The target is an HTH araC/xylS-type domain-containing protein from Chitinophagaceae.

Target sequence: MTNHNHYTLYVLQAVELVKQQIETDPFKHRMCKELLELITPVNRKILEKAFKELYGYRIKAYQVKQRLAFSKNYLQEGMPVKRVAAKCYYRSQSAYCTAFKKEFGLTPTEWIRIIIQRTPPMLN

Starting minibinder: MEELKEKIVFKLQRKKIMIMQATHDELGEDDEYKEIYDKAQEATLEFFDSLIKEVKEIFKELSQ

Structure prediction before any mutation:
């Protein structure tokens, strides 16, 4: 079923726009559906299908992945882990740390320790 | 200025997609109009991509 669908040019353009928006600012829209509603009139079901076939992720999963990657910048700047979790829309620091470890294999605290060992904060 | 540029570009990208879908809804399923449809989609893409490039150039000039 899914492999016999031909994606029109406008669907491909919409998928690319979604990907670019998530990569540029994964925090701009709290809910993935807010972004998808702005890219109307493309049917959401078709958009999700095309995005997964082209990039290998559901759109929400890609948004979560990009948020966790960008959160490293906040950690590196010295933002407390609790505030980073809130900025990433997690209900708790624990939920953020669990997701971060699942994505990167170590906790935010462990990751910060690695960065400190490589680049001591001499000017802080 | 960067935020304003990104907002304008996003709106133009969205309008491009809307026009391409509207053209598809009218012509894209009809073999009789296939050549006209193909040319219209290509022209729309080229028009908006060129327009977006011009917008970016204007913002670059203003920041100098």
């Amino acid at each position: 079923m899914t492999n016999h669908n031909h994606y029109t040019l406008y669907v491909l353009q919409a998928v690319e726009l979604v990907k670019q928006q998530i990569e540029t600012d994964p925090f701009k829209h709290r809910m993935c559906k807010e972004l998808l509603e702005l890219i109307t009139p493309v049917n959401r079901k078709i958009l999700e299908k095309a995005f997964k076939e082209l990039y290998g992720y559901r759109i929400k999963a890609y948004q979560v992945k990009q948020r966790l990657a960008f959160s490293k910048n906040y950690l590196q700047e010295g933002m407390p882990v609790k505030r980073v979790a809130a900025k990433c829309y997690y209900r708790s620091q624990s939920a953020y740390c669990t997701a971060f470890k699942k994505e990167f294999g170590l906790t935010p605290t462990e990751w910060i320790r690695i960065i400190i060992q490589r680049t001591p904060p001499m000017l802080n | 200025m960067e935020e304003l540029k990104e907002k304008i570009v996003f709106k133009l990208q969205r309008k491009k997609i809307m026009i391409m879908q509207a053209t598809h809804d009218e012509l894209g399923e009809d073999d009789e109009y296939k050549e006209i449809y193909d040319k219209a989609q290509e022209a729309t893409l080229e028009f908006f991509d060129s327009l977006i490039k011009e917008v970016k150039e204007i913002f670059k000039e203003l920041s100098q």

Nothing here was measured at the bench: every structure and every effect on binding is a model's prediction.

## Mutant 1: Q21R

Q: The starting binder, our first parent, has no reliable docking position, so its Q21, on helix 1, has no known partners. Is Q21R predicted to hurt or help binding?

A: Neither, and the parent stays. The arginine does lie against target Y10 and P41, hydrogen-bonding to the P41 backbone, but apparently that isn't enough here.

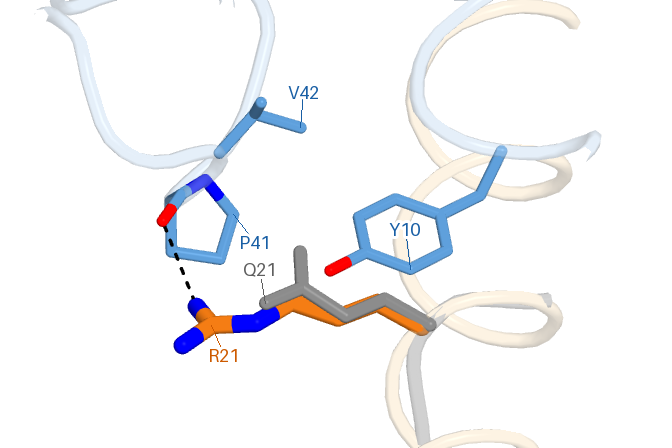
Binder edit Q21R near target Y10, P41 and V42, with the old side chain gray, the new one orange and target residues blue. Here and below, any dashes link polar atoms that lie close in one sampled model; a bond that most other predictions lack is treated as absent in the text.

## Mutant 2: Q13Y+D31E+Q41M

Q: These binder edits fall in helix 1, the loop and helix 2, respectively, all without established contacts. If we make Q13Y+D31E+Q41M, do we lose predicted affinity?

A: No, we gain it, and this becomes the parent. Binder Y13 meets target L17 and I39, M41 meets target L9, and E31 finds no lasting partner. Covering hydrophobic surface probably helps, though no single edit can claim the credit.

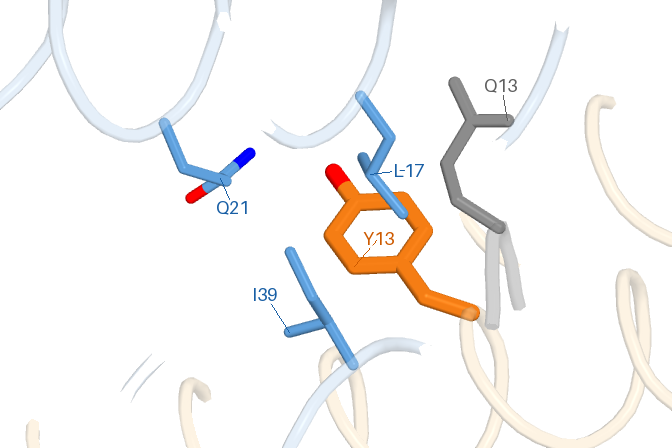
Q13Y beside target L17, Q21 and I39.

## Mutant 3: F10L+I17L+Q21I

Q: Binder F10 touches target Q21, L35, L38 and I39; binder I17 touches target A14, L17, T40 and P41; binder Q21 touches target Y10. Quick check on F10L+I17L+Q21I: predicted gain, loss, or wash?

A: Loss. The model can no longer place the binder reliably. All the replacements are hydrophobic, so shape may matter, but their effects can't be separated.

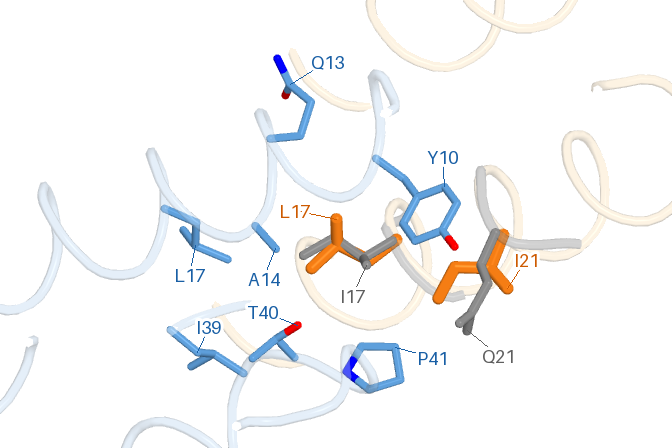
I17L and Q21I near target Y10, A14, L17 and P41.

## Mutant 4: Q21R

Q: In the current parent, binder Q21 rests against target Y10. Any predicted binding benefit from Q21R?

A: None. It's a liability here, and the docking becomes uncertain. The contacts don't explain why a previously neutral edit now hurts.

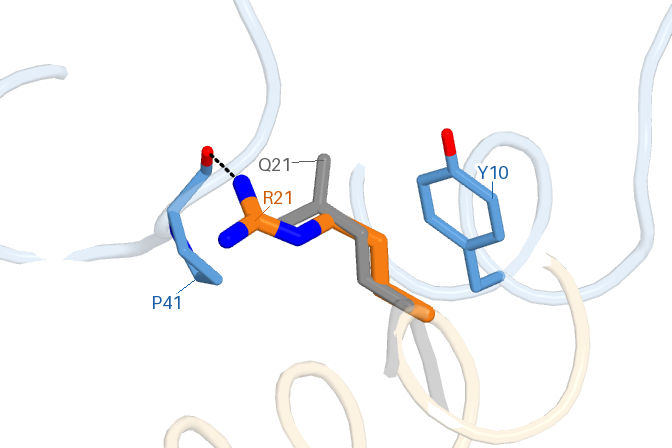
Q21R beside target Y10 and P41.

## Mutant 5: R14Y

Q: Binder R14, on helix 1, contacts target I39, T40 and P41 and hydrogen-bonds to the backbone of E37 and T40. Does the model class R14Y as affinity-enhancing, affinity-reducing, or neutral?

A: Affinity-enhancing, so it carries forward. Y14 covers the same I39–P41 stretch, and its backbone hydrogen-bonds to that of target I39, while binder M18 leaves target P41. This largely nonpolar loop may prefer an uncharged neighbor.

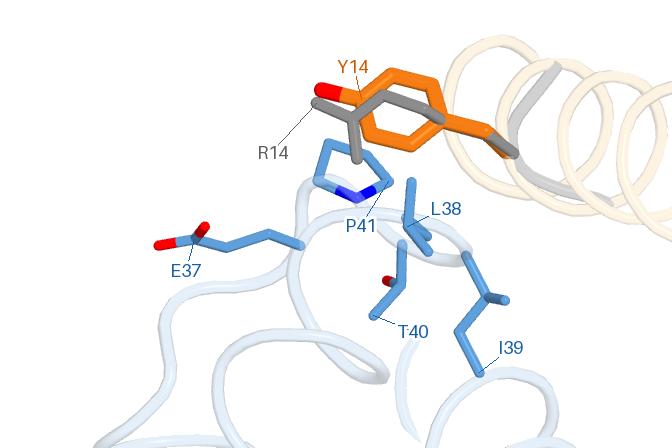
R14Y along target E37 through P41.

## Mutant 6: Y13R

Q: Binder Y13 leans on target L17 and I39. Is Y13R expected to weaken the interaction?

A: Yes, severely, leaving no dependable binding position. A flexible, charged side chain is probably a poor substitute for a ring on this greasy patch.

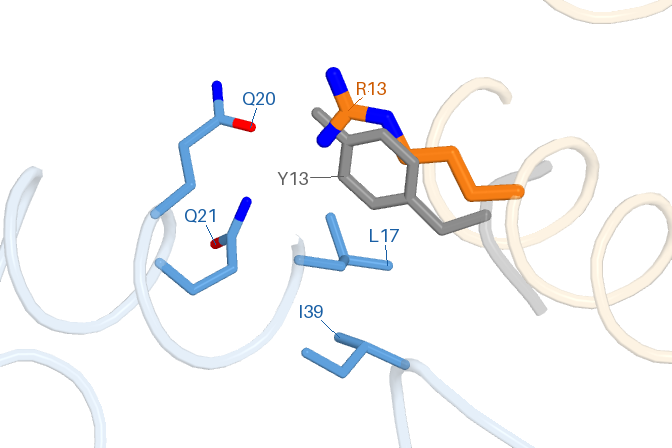
Y13R near target L17, Q20, Q21 and I39.

## Mutant 7: Q21Y

Q: Binder Q21 still touches target Y10. Does Q21Y hurt or help predicted binding?

A: It hurts badly, and the binder's placement becomes unclear. A broad, rigid ring may not fit beside target Y10.

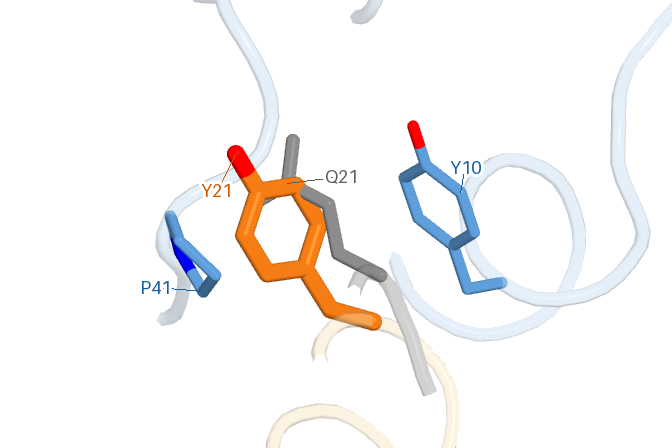
Q21Y beside target Y10 and P41.

## Mutant 8: I17M

Q: Binder I17, on helix 1, sits against target A14, T40 and P41. If we make I17M, does modelled affinity drop?

A: Yes, sharply, with no trustworthy complex. Methionine is hydrophobic too, so the site probably depends on isoleucine's particular branched shape.

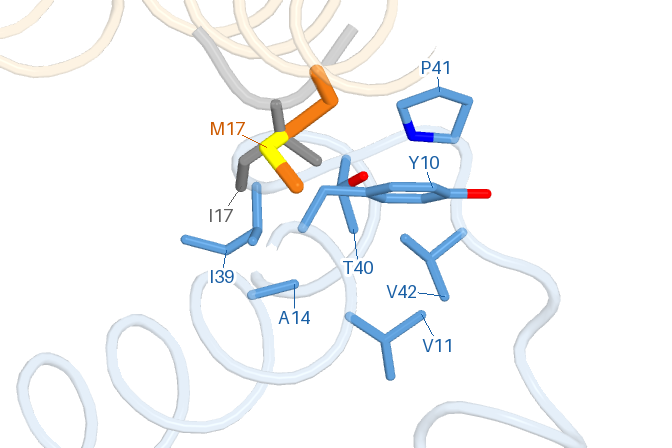
I17M among target Y10, A14, T40 and P41.

## Mutant 9: K16E

Q: Binder K16, on helix 1, hydrogen-bonds to target Q13. Is K16E a predicted gain, loss, or wash?

A: A large loss, and the docking is unresolved. Glutamate can't donate lysine's hydrogen bond, and its negative charge may add to the cost.

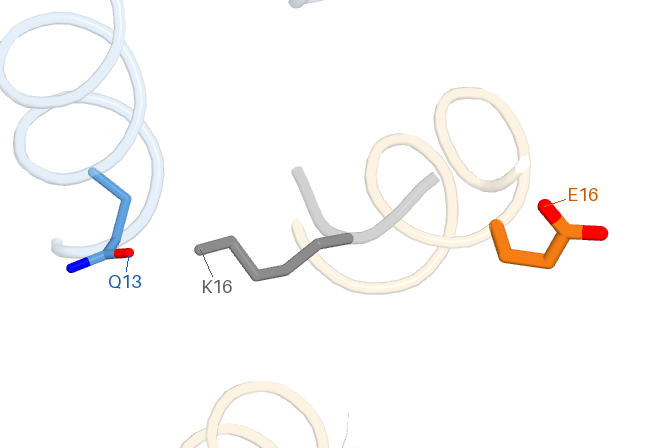
K16E near target Q13, overlaid on the parent's pose.

## Mutant 10: M20V

Q: Binder M20, on helix 1, nestles against target L9, Y10 and Q13. Any expected benefit from M20V?

A: None. It's a major liability, and the binder finds no convincing seat. Valine likely lacks the reach to span those residues.

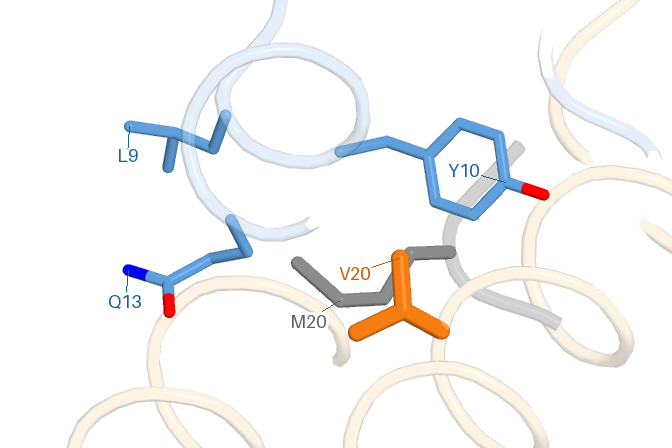
M20V beside target L9, Y10 and Q13.

## Mutant 11: F10Q+I17V+M20Q

Q: Binder F10 contacts target Q21, L35, L38 and I39, while I17 meets target A14, T40 and P41, and M20 meets target L9, Y10 and Q13. Is F10Q+I17V+M20Q predicted to enhance affinity, reduce it, or be neutral?

A: It reduces it greatly, and the arrangement becomes uncertain. Stripping hydrophobic surface from helix 1 is the likely cause, though we can't apportion the blame.

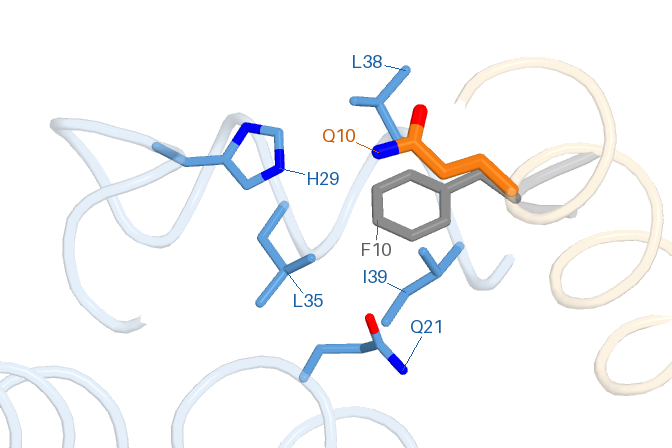
F10Q near target Q21, L35, L38 and I39, overlaid on the parent's pose.

## Mutant 12: M41Y

Q: Binder M41 reaches from helix 2 to target L9. Does M41Y weaken the modelled interaction?

A: Yes, drastically, and no reliable fit emerges. Methionine can probably bend around the leucine in a way that a stiff ring cannot.

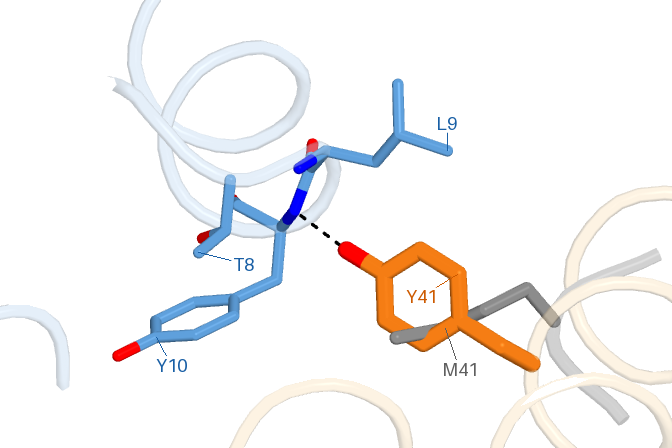
M41Y near target T8, L9 and Y10.

## Mutant 13: Q21R

Q: The parent now carries Y14, and its Q21 touches target Y10. Is Q21R predicted to hurt or help?

A: It helps, and becomes the parent. R21 keeps target Y10, adds P41 and hydrogen-bonds to the P41 backbone. Only position 14 differs from mutant 4, so the benefit depends on that neighbor. Perhaps two arginines near the same target loop interfered with each other.

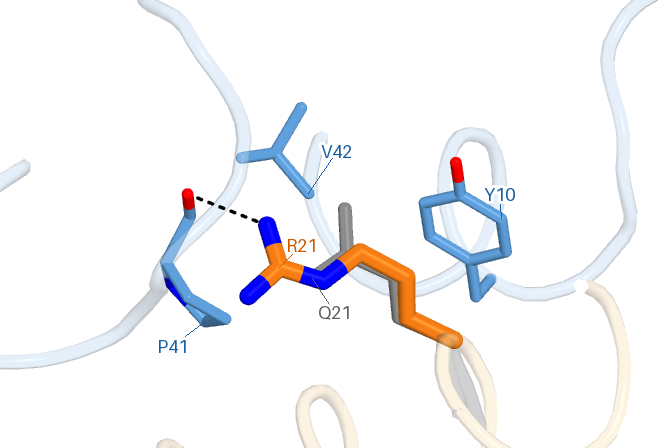
Q21R beside target Y10, P41 and V42.

## Mutant 14: Y13H

Q: Binder Y13 bridges target L17 and I39. If we make Y13H, do we lose predicted affinity?

A: Yes, it falls steeply. H13 touches only target L17. Binder F10 loses target L35 and L38, and binder E6 loses its salt bridge to target K28, although binder M18 regains target P41. The smaller, more polar ring may seat this end of the helix less well.

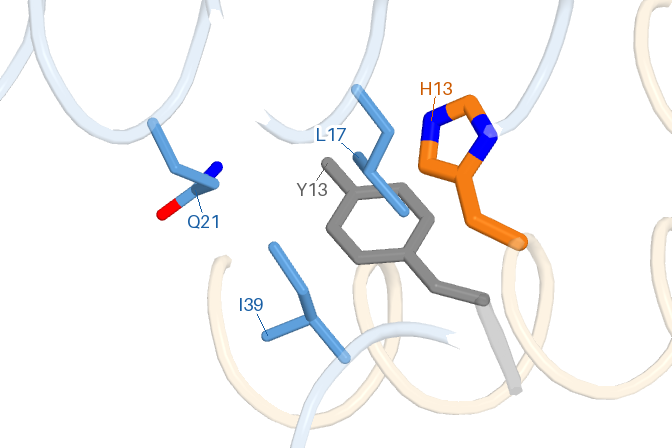
Y13H near target L17, Q21 and I39.

## Mutant 15: Y14V

Q: Binder Y14 lies along target I39, T40 and P41, with a backbone hydrogen bond to I39. What's the prediction for Y14V: gain, loss, or wash?

A: Gain, giving a new parent. V14 touches only target P41, but binder F10 picks up target L17 and binder I17 picks up target Y10. A small, uncharged residue may let the helix settle better. Binder Y13 loses target I39 and the E6 salt bridge to target K28 breaks, so neither seems essential.

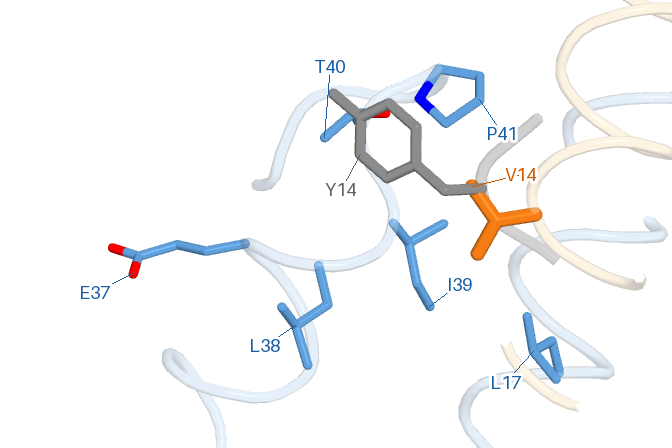
Y14V near target L17, I39, T40 and P41.

## Mutant 16: M20D

Q: Binder M20 still contacts target L9, Y10 and Q13. Any computed benefit from M20D?

A: None. It's a serious liability, with no clear docking position. Aspartate is short, like valine, and would also put a charge against mostly nonpolar surface.

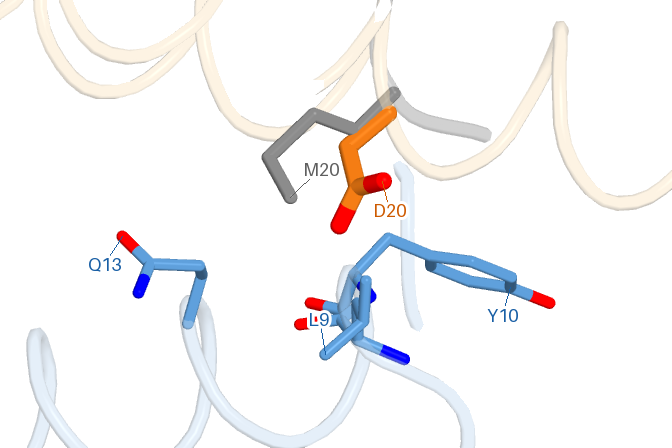
M20D near target L9, Y10 and Q13, overlaid on the parent's pose.

## Mutant 17: R21F+H24M+E29L

Q: Binder R21 contacts target Y10 and P41, hydrogen-bonding to the latter's backbone. Binder H24 touches target T8 and Y10, and loop residue E29 grazes target T8. How does the model class R21F+H24M+E29L: enhancing, reducing, or neutral?

A: Strongly affinity-reducing, without a credible placement. Phenylalanine can't supply arginine's hydrogen bond and resembles the unfavorable tyrosine at 21, but the other edits could matter too.

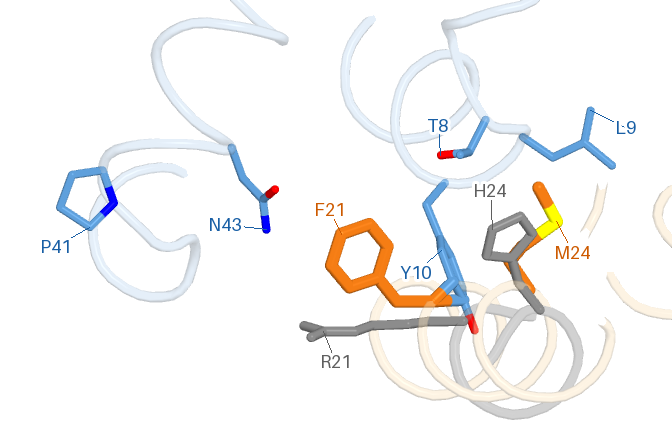
R21F and H24M near target T8, Y10 and P41.

## What this target wants

The best design is mutant 15, which is Q13Y+R14V+Q21R+D31E+Q41M relative to the start. It has a confidently modelled interface and is predicted to bind far better.

Final sequence: MEELKEKIVFKLYVKKIMIMRATHDELGEDEEYKEIYDKAMEATLEFFDSLIKEVKEIFKELSQ

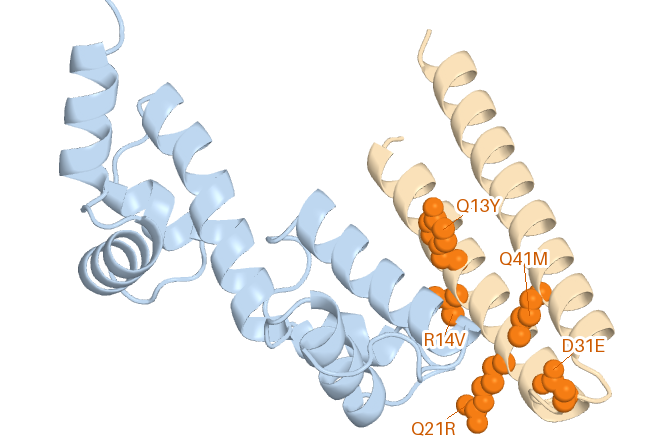
The final complex, with the target pale blue, the binder pale orange and side chains changed from the start as orange spheres.

The predictions favor a closely fitted hydrophobic face on binder helix 1. F10 covers target L17, L35, L38 and I39, though it was never edited alone. Position 13 favors tyrosine against target L17, position 14 a small nonpolar residue beside target P41, position 17 branched isoleucine near target A14, and position 20 long methionine across target L9 and Y10. From helix 2, flexible M41 meets target L9 and the untested L45 meets target Q13.

The favored polar contacts are binder K16 with target Q13 and, once R14 is replaced, binder R21 with the target's P41 backbone. Binder H24 adds contact with target T8 and Y10.

The predictions argue against arginine or histidine at binder position 13, methionine at 17, negative charge at 16, short side chains at 20, and bulky rings at 21 or 41.